A phenylalanine on one of the target's strands lies among leucines, an isoleucine and a tryptophan, in a nonpolar patch bordered by charged residues and loops. The target is a bacterial protein of the nuclear transport factor 2 family, and the binder is a 74-residue minibinder. Every structure and binding verdict here comes from computation, not experiment.

Target sequence: MVKQRDTLTSLSQGSAHEAGRSNETDQQREANRALVAQVHEALFTGHDVSVLDSGFSPDFIEHSPLVKDGLAGLRQLVSDCPDMRHEAVRVLADGNLVAIHGRFTGLAETPLVGFDIYRVAHGRIIEHWDGLVPEAPPNVSGHTQLDGTIGPGEDGAEANRTFITRFFT

Starting binder sequence: MDIILEFINMVLKEYKDDPQYAMNILGQFLRQQAKNIPPEVRKKAKEILEKAQKDPNLDKEQKKRIEELKKILS

In silico complex, binder last:
């Protein structure tokens, strides 16, 4: 029997194939978003180091200057910071990248705000970077380092918090 | 590619239809990180923003938001 090339060769390069790939790409992006949000909360707020085995690649690369080498470095950081918590204000995802904008407490002497950026491959975190600065008070106009909205009808901060809470509770 | 540049590309792509949200995220990121972004990465970040600003699929408001981001990197 002739090996099936699938009859999708010429016709599927049009609309149907791209639509199918778009749906898989969207599903993979949302799976990456959920994985990272779940693992990030479990690790840094829940202190559940088992997610280092289930959610991370064995070849994971850590770029944060706050963390020693690799998975062992993350395990040590969590152990060293028993009061650490993280509040995720918004979670961004595109392709294999997920970024969390939020606040750490119990990691340093003062709260830190900024971004945690993760790369995902094959359903596991393979790389992490961060960019954190000391939290500043609201400016004279009342704006914070974490404020902002994502559209009519919902505050982006509220949507991100609701998603995280429901996923982990 | 430098992860700062990948992050900028991510936000521009994911929120191309919500320029206020994209500008808020990138503006907060760039203002928070400006002193920590090496000059050569700043130059490349401005080039990414300028190229994105020329995308024919962007409307005028999206292009204006990108110009404001480029000024943060100056």
């Amino acid at each position: 029997m002739v090996k099936q090339r699938d009859t999708l060769t010429s016709l599927s390069q049009g609309s149907a194939h791209e639509a199918g790939r778009s749906n898989e790409t969207d599903q993979q992006r949302e799976a990456n978003r959920a994985l990272v949000a779940q693992v990030h909360e479990a690790l840094f707020t829940g202190h559940d180091v088992s997610v280092l085995d289930s959610g991370f690649s064995p070849d994971f690369i850590e770029h944060s200057p706050l963390v020693k080498d690799g998975l062992a470095g993350l395990r040590q950081l969590v152990s060293d910071c028993p009061d650490m918590r993280h509040e995720a204000v918004r979670v961004l995802a595109d392709g294999n990248l997920v970024a969390i904008h939020g606040r750490f407490t119990g990691l340093a002497e003062t709260p830190l705000v900024g971004f945690d950026i993760y790369r995902v491959a094959h359903g596991r975190i393979i790389e992490h970077w961060d960019g954190l600065v000391p939290e500043a008070p609201p400016n004279v106009s009342g704006h914070t380092q974490l404020d902002g909205t994502i559209g009519p009808g919902e505050d982006g901060a509220e949507a991100n918090r609701t998603f995280i809470t429901r996923f982990f509770t | 590619m430098d992860i700062i540049l990948e992050f900028i590309n991510m936000v521009l792509k994911e929120y191309k239809d919500d320029p206020q949200y994209a500008m808020n995220i990138l503006g907060q990121f760039l203002r928070q990180q400006a002193k920590n972004i090496p000059p050569e990465v700043r130059k490349k970040a401005k080039e990414i923003l300028e190229k994105a600003q020329k995308d024919p699929n962007l409307d005028k408001e999206q292009k204006k938001r990108i110009e404001e981001l480029k000024k943060i990197l100056s």

That phenylalanine is the target's F115, which the binder meets with its first two helices. Substitutions always refer to the binder, and each mutant is made from, and compared with, the best design so far.

What happens with E6Y and F29W? E6, on helix 1, forms a salt bridge with target R119, while F29, on helix 2, rests against target F115. The mutant is expected to be a weaker binder. It has no reliable modelled pose, so the cause is uncertain: tyrosine gives up the charge pairing, and tryptophan may be too bulky.

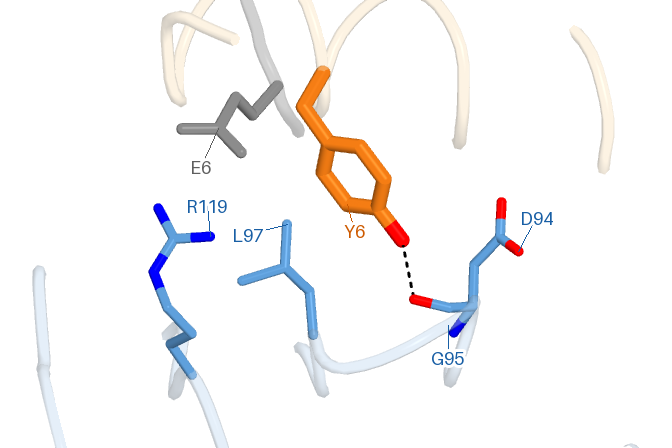
E6Y near target L97 and R119, with the old side chain in gray, the new one in orange and target residues in blue. Here and below, any dashes link polar atoms that lie close in one sampled model; a bond that most other predictions lack is treated as absent in the text.

How does E6Q fare alongside D18A? E6 again starts out paired with target R119, and D18 is a loop residue with no lasting target contact. The pair is predicted to be harmless, ranking about level, and is not kept. In a shifted pose, Q6 leans on target L97, A18 stays free, and binder M10 trades target A93 for A99. The salt bridge appears dispensable, perhaps because new packing compensates.

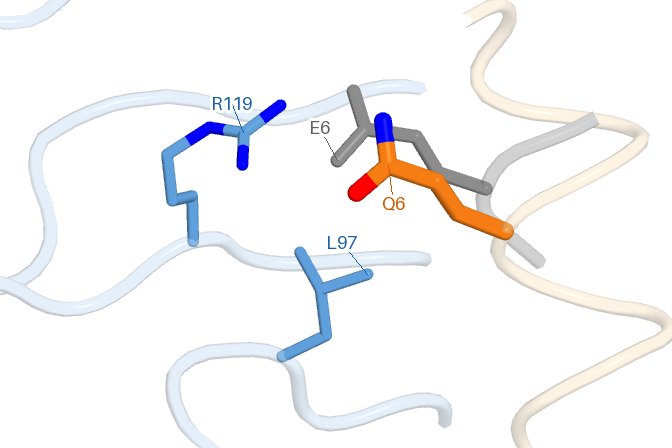
E6Q beside target L97 and R119.

What about M10Q, K13H and Q28S together? On helix 1, M10 lies across target L92, A93, D94 and L97, and K13 forms a salt bridge with D94. On helix 2, Q28 hydrogen-bonds to the backbone of target D147. Predicted affinity decreases sharply, and no trustworthy pose emerges. A polar amide may suit the leucines poorly, though histidine and serine could also forfeit their predecessors' bonds.

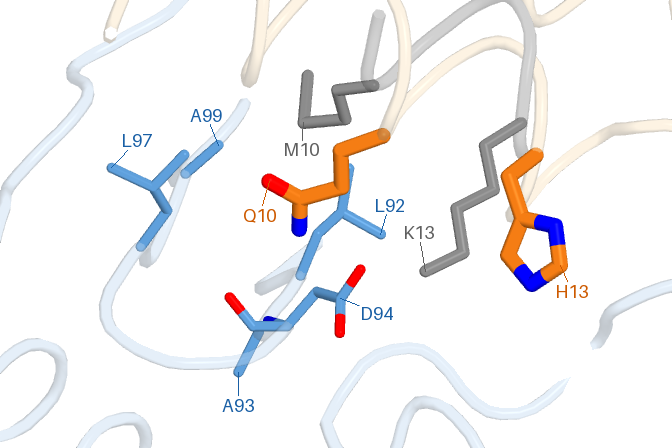
M10Q and K13H with target L92, A93, D94 and L97.

What do M10R and Q33M do? M10 covers the target patch between L92 and L97, and Q33, on helix 2, touches target G131. The predicted effect is strongly negative. The complex cannot be modelled with confidence, but a charge placed against leucines is a plausible cause, even with acidic D94 nearby.

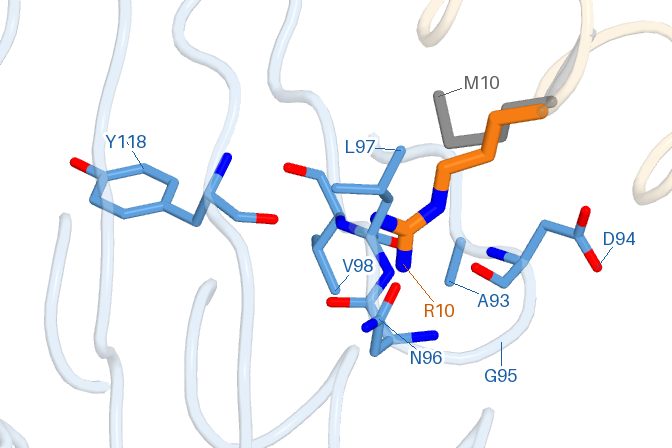
M10R laid onto the earlier design's pose, near target A93, D94 and L97.

And if M10Q comes with E14D and Y15D? All three original residues sit on helix 1 and touch target L92, and E14 also forms a salt bridge with target R33. This mutant is expected to be a much weaker binder, with no dependable pose. Shorter or more polar side chains probably strip L92 of its cover, and aspartates are also poor helix formers.

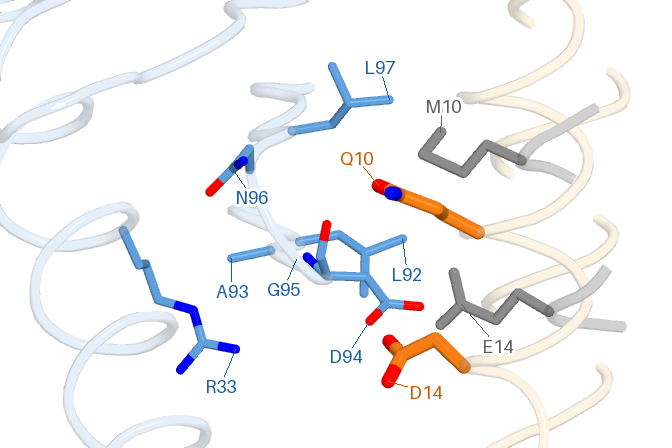
M10Q and E14D around target R33, L92 and D94.

How do I3F, M10H and Q28M compare? I3, early in helix 1, nestles against target L97, I117 and W129. M10 shares L97, and Q28 bonds to the target's D147 backbone. The combination is predicted to weaken binding greatly, and its placement is unresolved. Rigid rings may fit poorly where aliphatic chains were, and methionine cannot replace the amide's hydrogen bond.

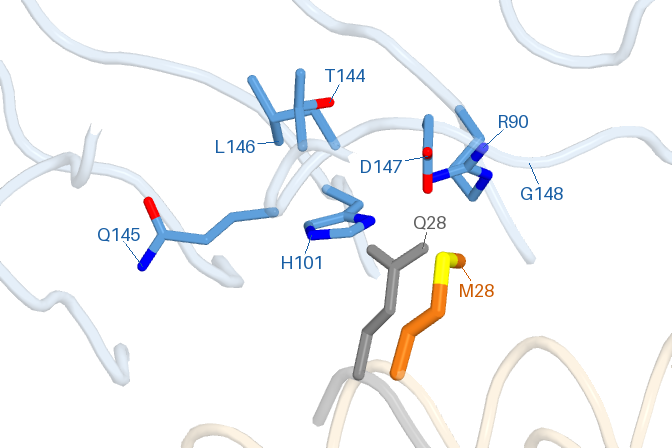
Q28M laid onto the earlier design's pose, near target H101, Q145 and D147.

What follows from I3D with Q33Y? I3 contacts target L97, I117 and W129, while Q33 meets target G131. Predicted affinity decreases, and the binder finds no convincing position. Aspartate would be costly to bury among nonpolar side chains, although the larger tyrosine may contribute.

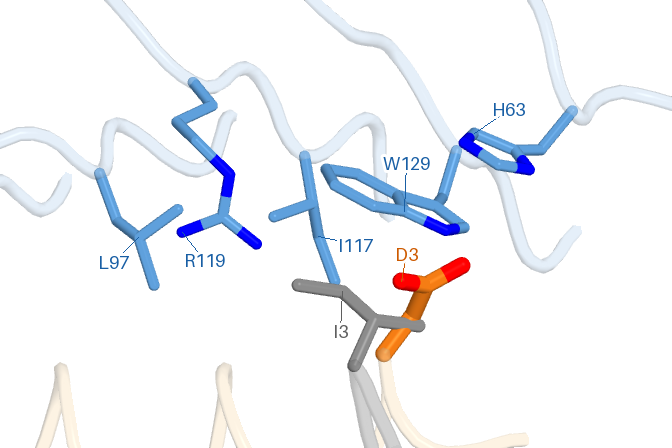
I3D laid onto the earlier design's pose, near target L97, I117 and W129.

What about I3V with D17N? I3 occupies that same nonpolar spot, and D17 is in a loop, without steady target contact. The pair is predicted to strengthen binding, and the mutant becomes the best design so far. V3 keeps target L97 and W129 but leaves I117, and N17 remains unengaged. The pose shifts, with M10 now reaching target A99 and Q28 bonding to the backbone of target Q145. A smaller nonpolar residue may let the helix settle differently, but neither substitution is tested alone.

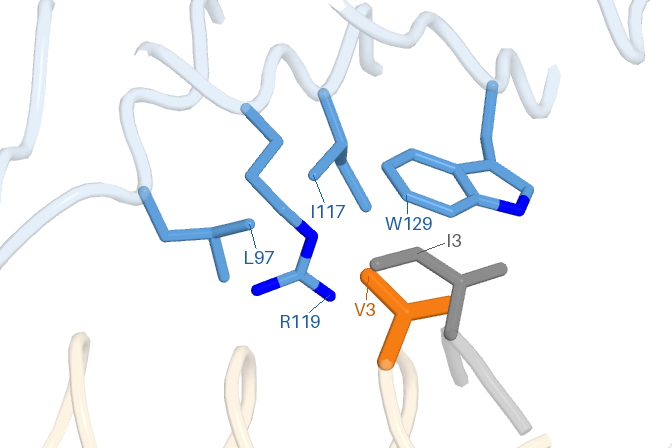
I3V beside target L97, I117 and W129.

What comes of adding E14R, N24P and F29A? E14 pairs with target R33, N24 on helix 2 just grazes target G148, and F29 lies on target F115. The predicted effect is negative. As the pose shifts, R14 touches target L92 and pairs with target E154 instead, P24 makes no regular contact, and A29 still meets F115. The new salt bridge may not make up for a lost ring and a proline that strains the helix.

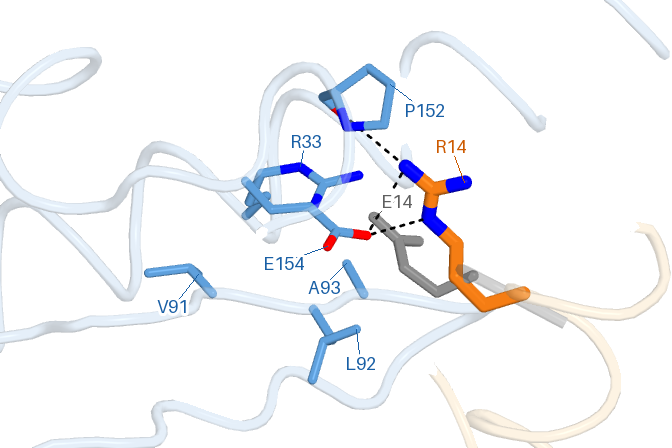
E14R among target R33, L92 and E154.

How do V3K, M10R and Y15Q fare? V3 touches target L97 and W129, M10 spans the patch from L92 to A99, and Y15 rests on L92. The set is predicted to be harmful. The binder adopts a different pose, with K3 at target D94, R10 paired with target E154, and Q15 hydrogen-bonded to target N139 and Q145. These polar residues seem to abandon the nonpolar patch for partners that repay less.

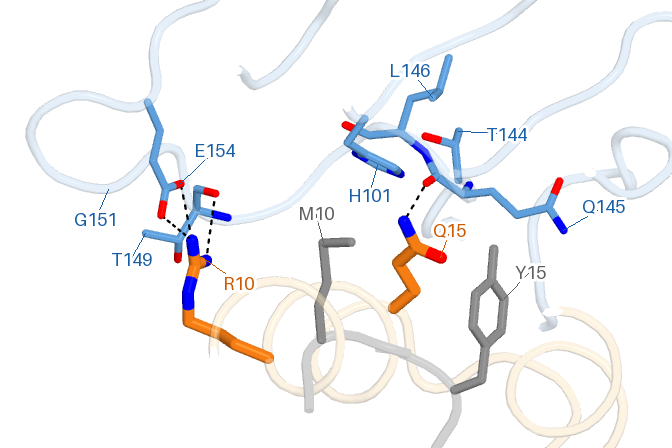
M10R and Y15Q near target Q145 and E154, with the old binder laid onto the new pose.

What if E6Q is combined with D18M and Q28L? E6 pairs with target R119, D18 has no steady partner, and Q28 touches target Q145 and bonds to its backbone. The result is expected to be a weaker binder. In the shifted pose, Q6 hydrogen-bonds to R119, M18 touches target T149, and L28 turns to target F115. Binder F29 and Q32 gain contacts, but E14 loses its salt bridge with target R33. Since E6Q was tolerated earlier, that loss and the missing Q28 bond are likelier explanations.

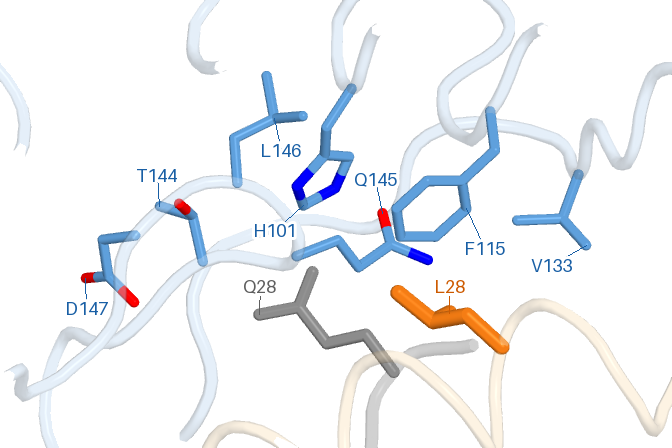
Q28L near target F115 and Q145.

What is the effect of M10R, Y21R and Q28L? M10 covers the target's leucines, and Q28 holds target Q145. Y21, on helix 2, hydrogen-bonds to target R90 and lies against R90, T149 and G151. Predicted affinity decreases steeply, leaving no credible pose. Arginine may be unwelcome both on the leucines and beside another arginine.

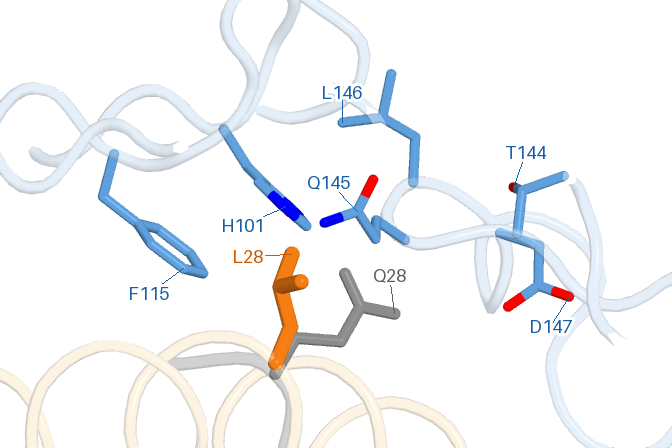
Q28L laid onto the earlier design's pose, near target F115 and Q145.

And Y21R with V3W and Q28D? Y21 bonds to target R90, V3 sits on target L97 and W129, and Q28 bonds to the target's Q145 backbone. These substitutions are predicted to weaken binding. After a shift in pose, W3 meets target I117 and W129, R21 sits close to the like-charged R90, and D28 only brushes target H101, T144 and Q145. Repulsion and the lost hydrogen bonds probably outweigh any benefit of the larger ring.

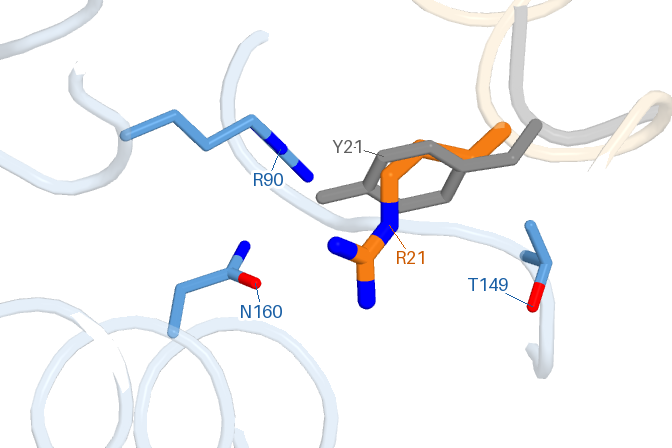
Y21R near target R90 and T149, with the old binder laid onto the new pose.

What do K13Y, N17D and Y21Q bring? K13 forms a salt bridge with target D94, N17 has no steady contact, and Y21 lies against target R90, T149 and G151. Predicted affinity increases greatly, making this the best design so far. The pose shifts: Y13 hydrogen-bonds to target R29 while still touching D94, and Q21 rests on target G148 and bonds to the T149 backbone. D17, the starting residue restored, remains free. Neutral hydrogen-bonding groups may suit these arginine-flanked edges, though the credit cannot be divided.

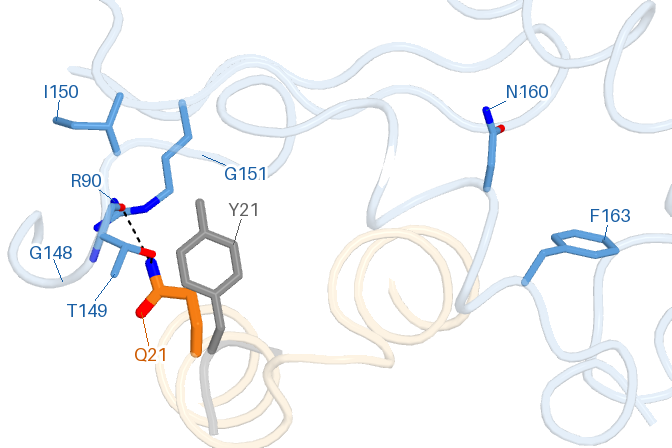
Y21Q beside target R90, G148 and T149.

How does the design respond to F7D and E14S? F7, on helix 1, sits against target A99, F115 and I117. E14 now pairs with target R33, bonds to the A93 backbone and touches L92 and P152. The substitutions are predicted to be very harmful, and no pose can be trusted. Aspartate likely brings charge into the nonpolar centre, while serine is too short and uncharged to stand in for E14.

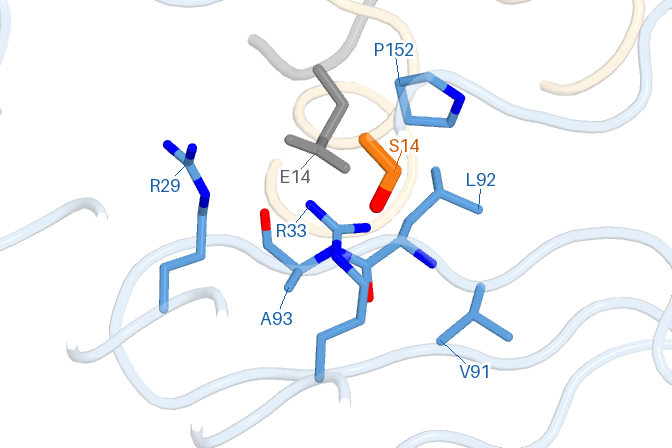
E14S laid onto the earlier design's pose, near target R33, L92 and A93.

What happens with F7Y, D17E and Q28E? F7 contacts target A99, F115 and I117, D17 is unengaged, and Q28 touches target Q145 and now bonds to the T144 backbone. The mutant is expected to be a far weaker binder. Y7 keeps the same partners, but the pose shifts, neither glutamate holds a contact, and binder I25 loses target F115. The added hydroxyl may be awkward to bury, and glutamate cannot donate a hydrogen bond as glutamine can.

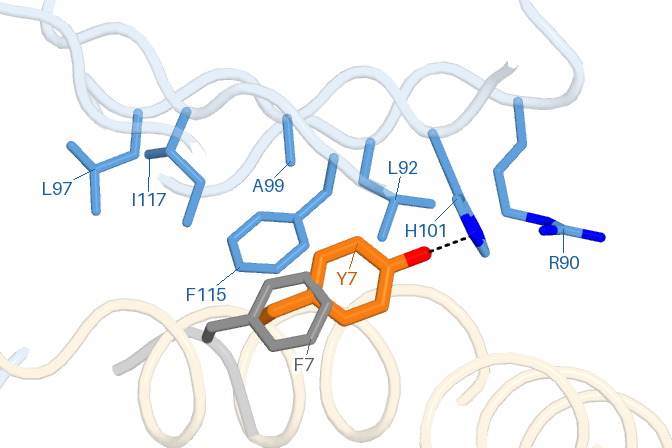
F7Y among target A99, F115 and I117.

The best design overall carries I3V, K13Y and Y21Q. It is expected to be a much stronger binder than the start, and its interface is modelled with confidence.

Final binder sequence: MDVILEFINMVLYEYKDDPQQAMNILGQFLRQQAKNIPPEVRKKAKEILEKAQKDPNLDKEQKKRIEELKKILS

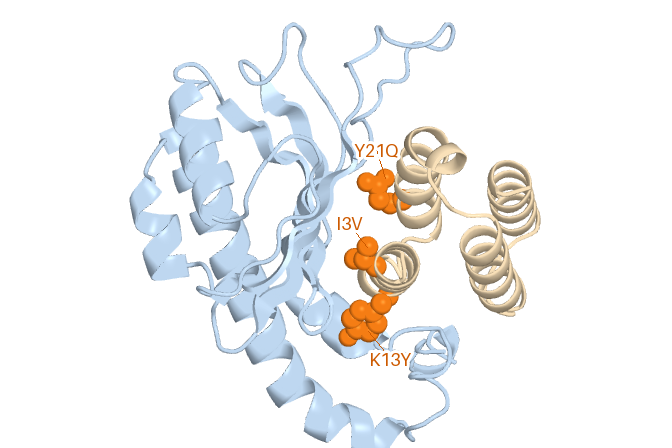
The final complex, with the target in pale blue, the binder in pale orange and side chains that differ from the start as orange spheres.

What, then, does this target want? With the caution that substitutions always came in groups, the predictions favor a nonpolar core: a small V3 on target L97 and W129, F7 on A99, F115 and I117, M10 across the L92 to A99 patch, and I25 and F29 on F115. Binder V11 and Y15 add cover over target L92. Every mutant that replaces M10 or F7 fares worse.

Around that core, they favor acidic E14 facing target R33, Y13 reaching target R29, and neutral amides at binder positions 21 and 28 that bond to the backbone of the target's loop from T144 to T149. The salt bridge from binder E6 looks optional. They argue against charges at binder positions 3, 7 and 10, arginine beside target R90, and acidic or purely nonpolar replacements for Q28.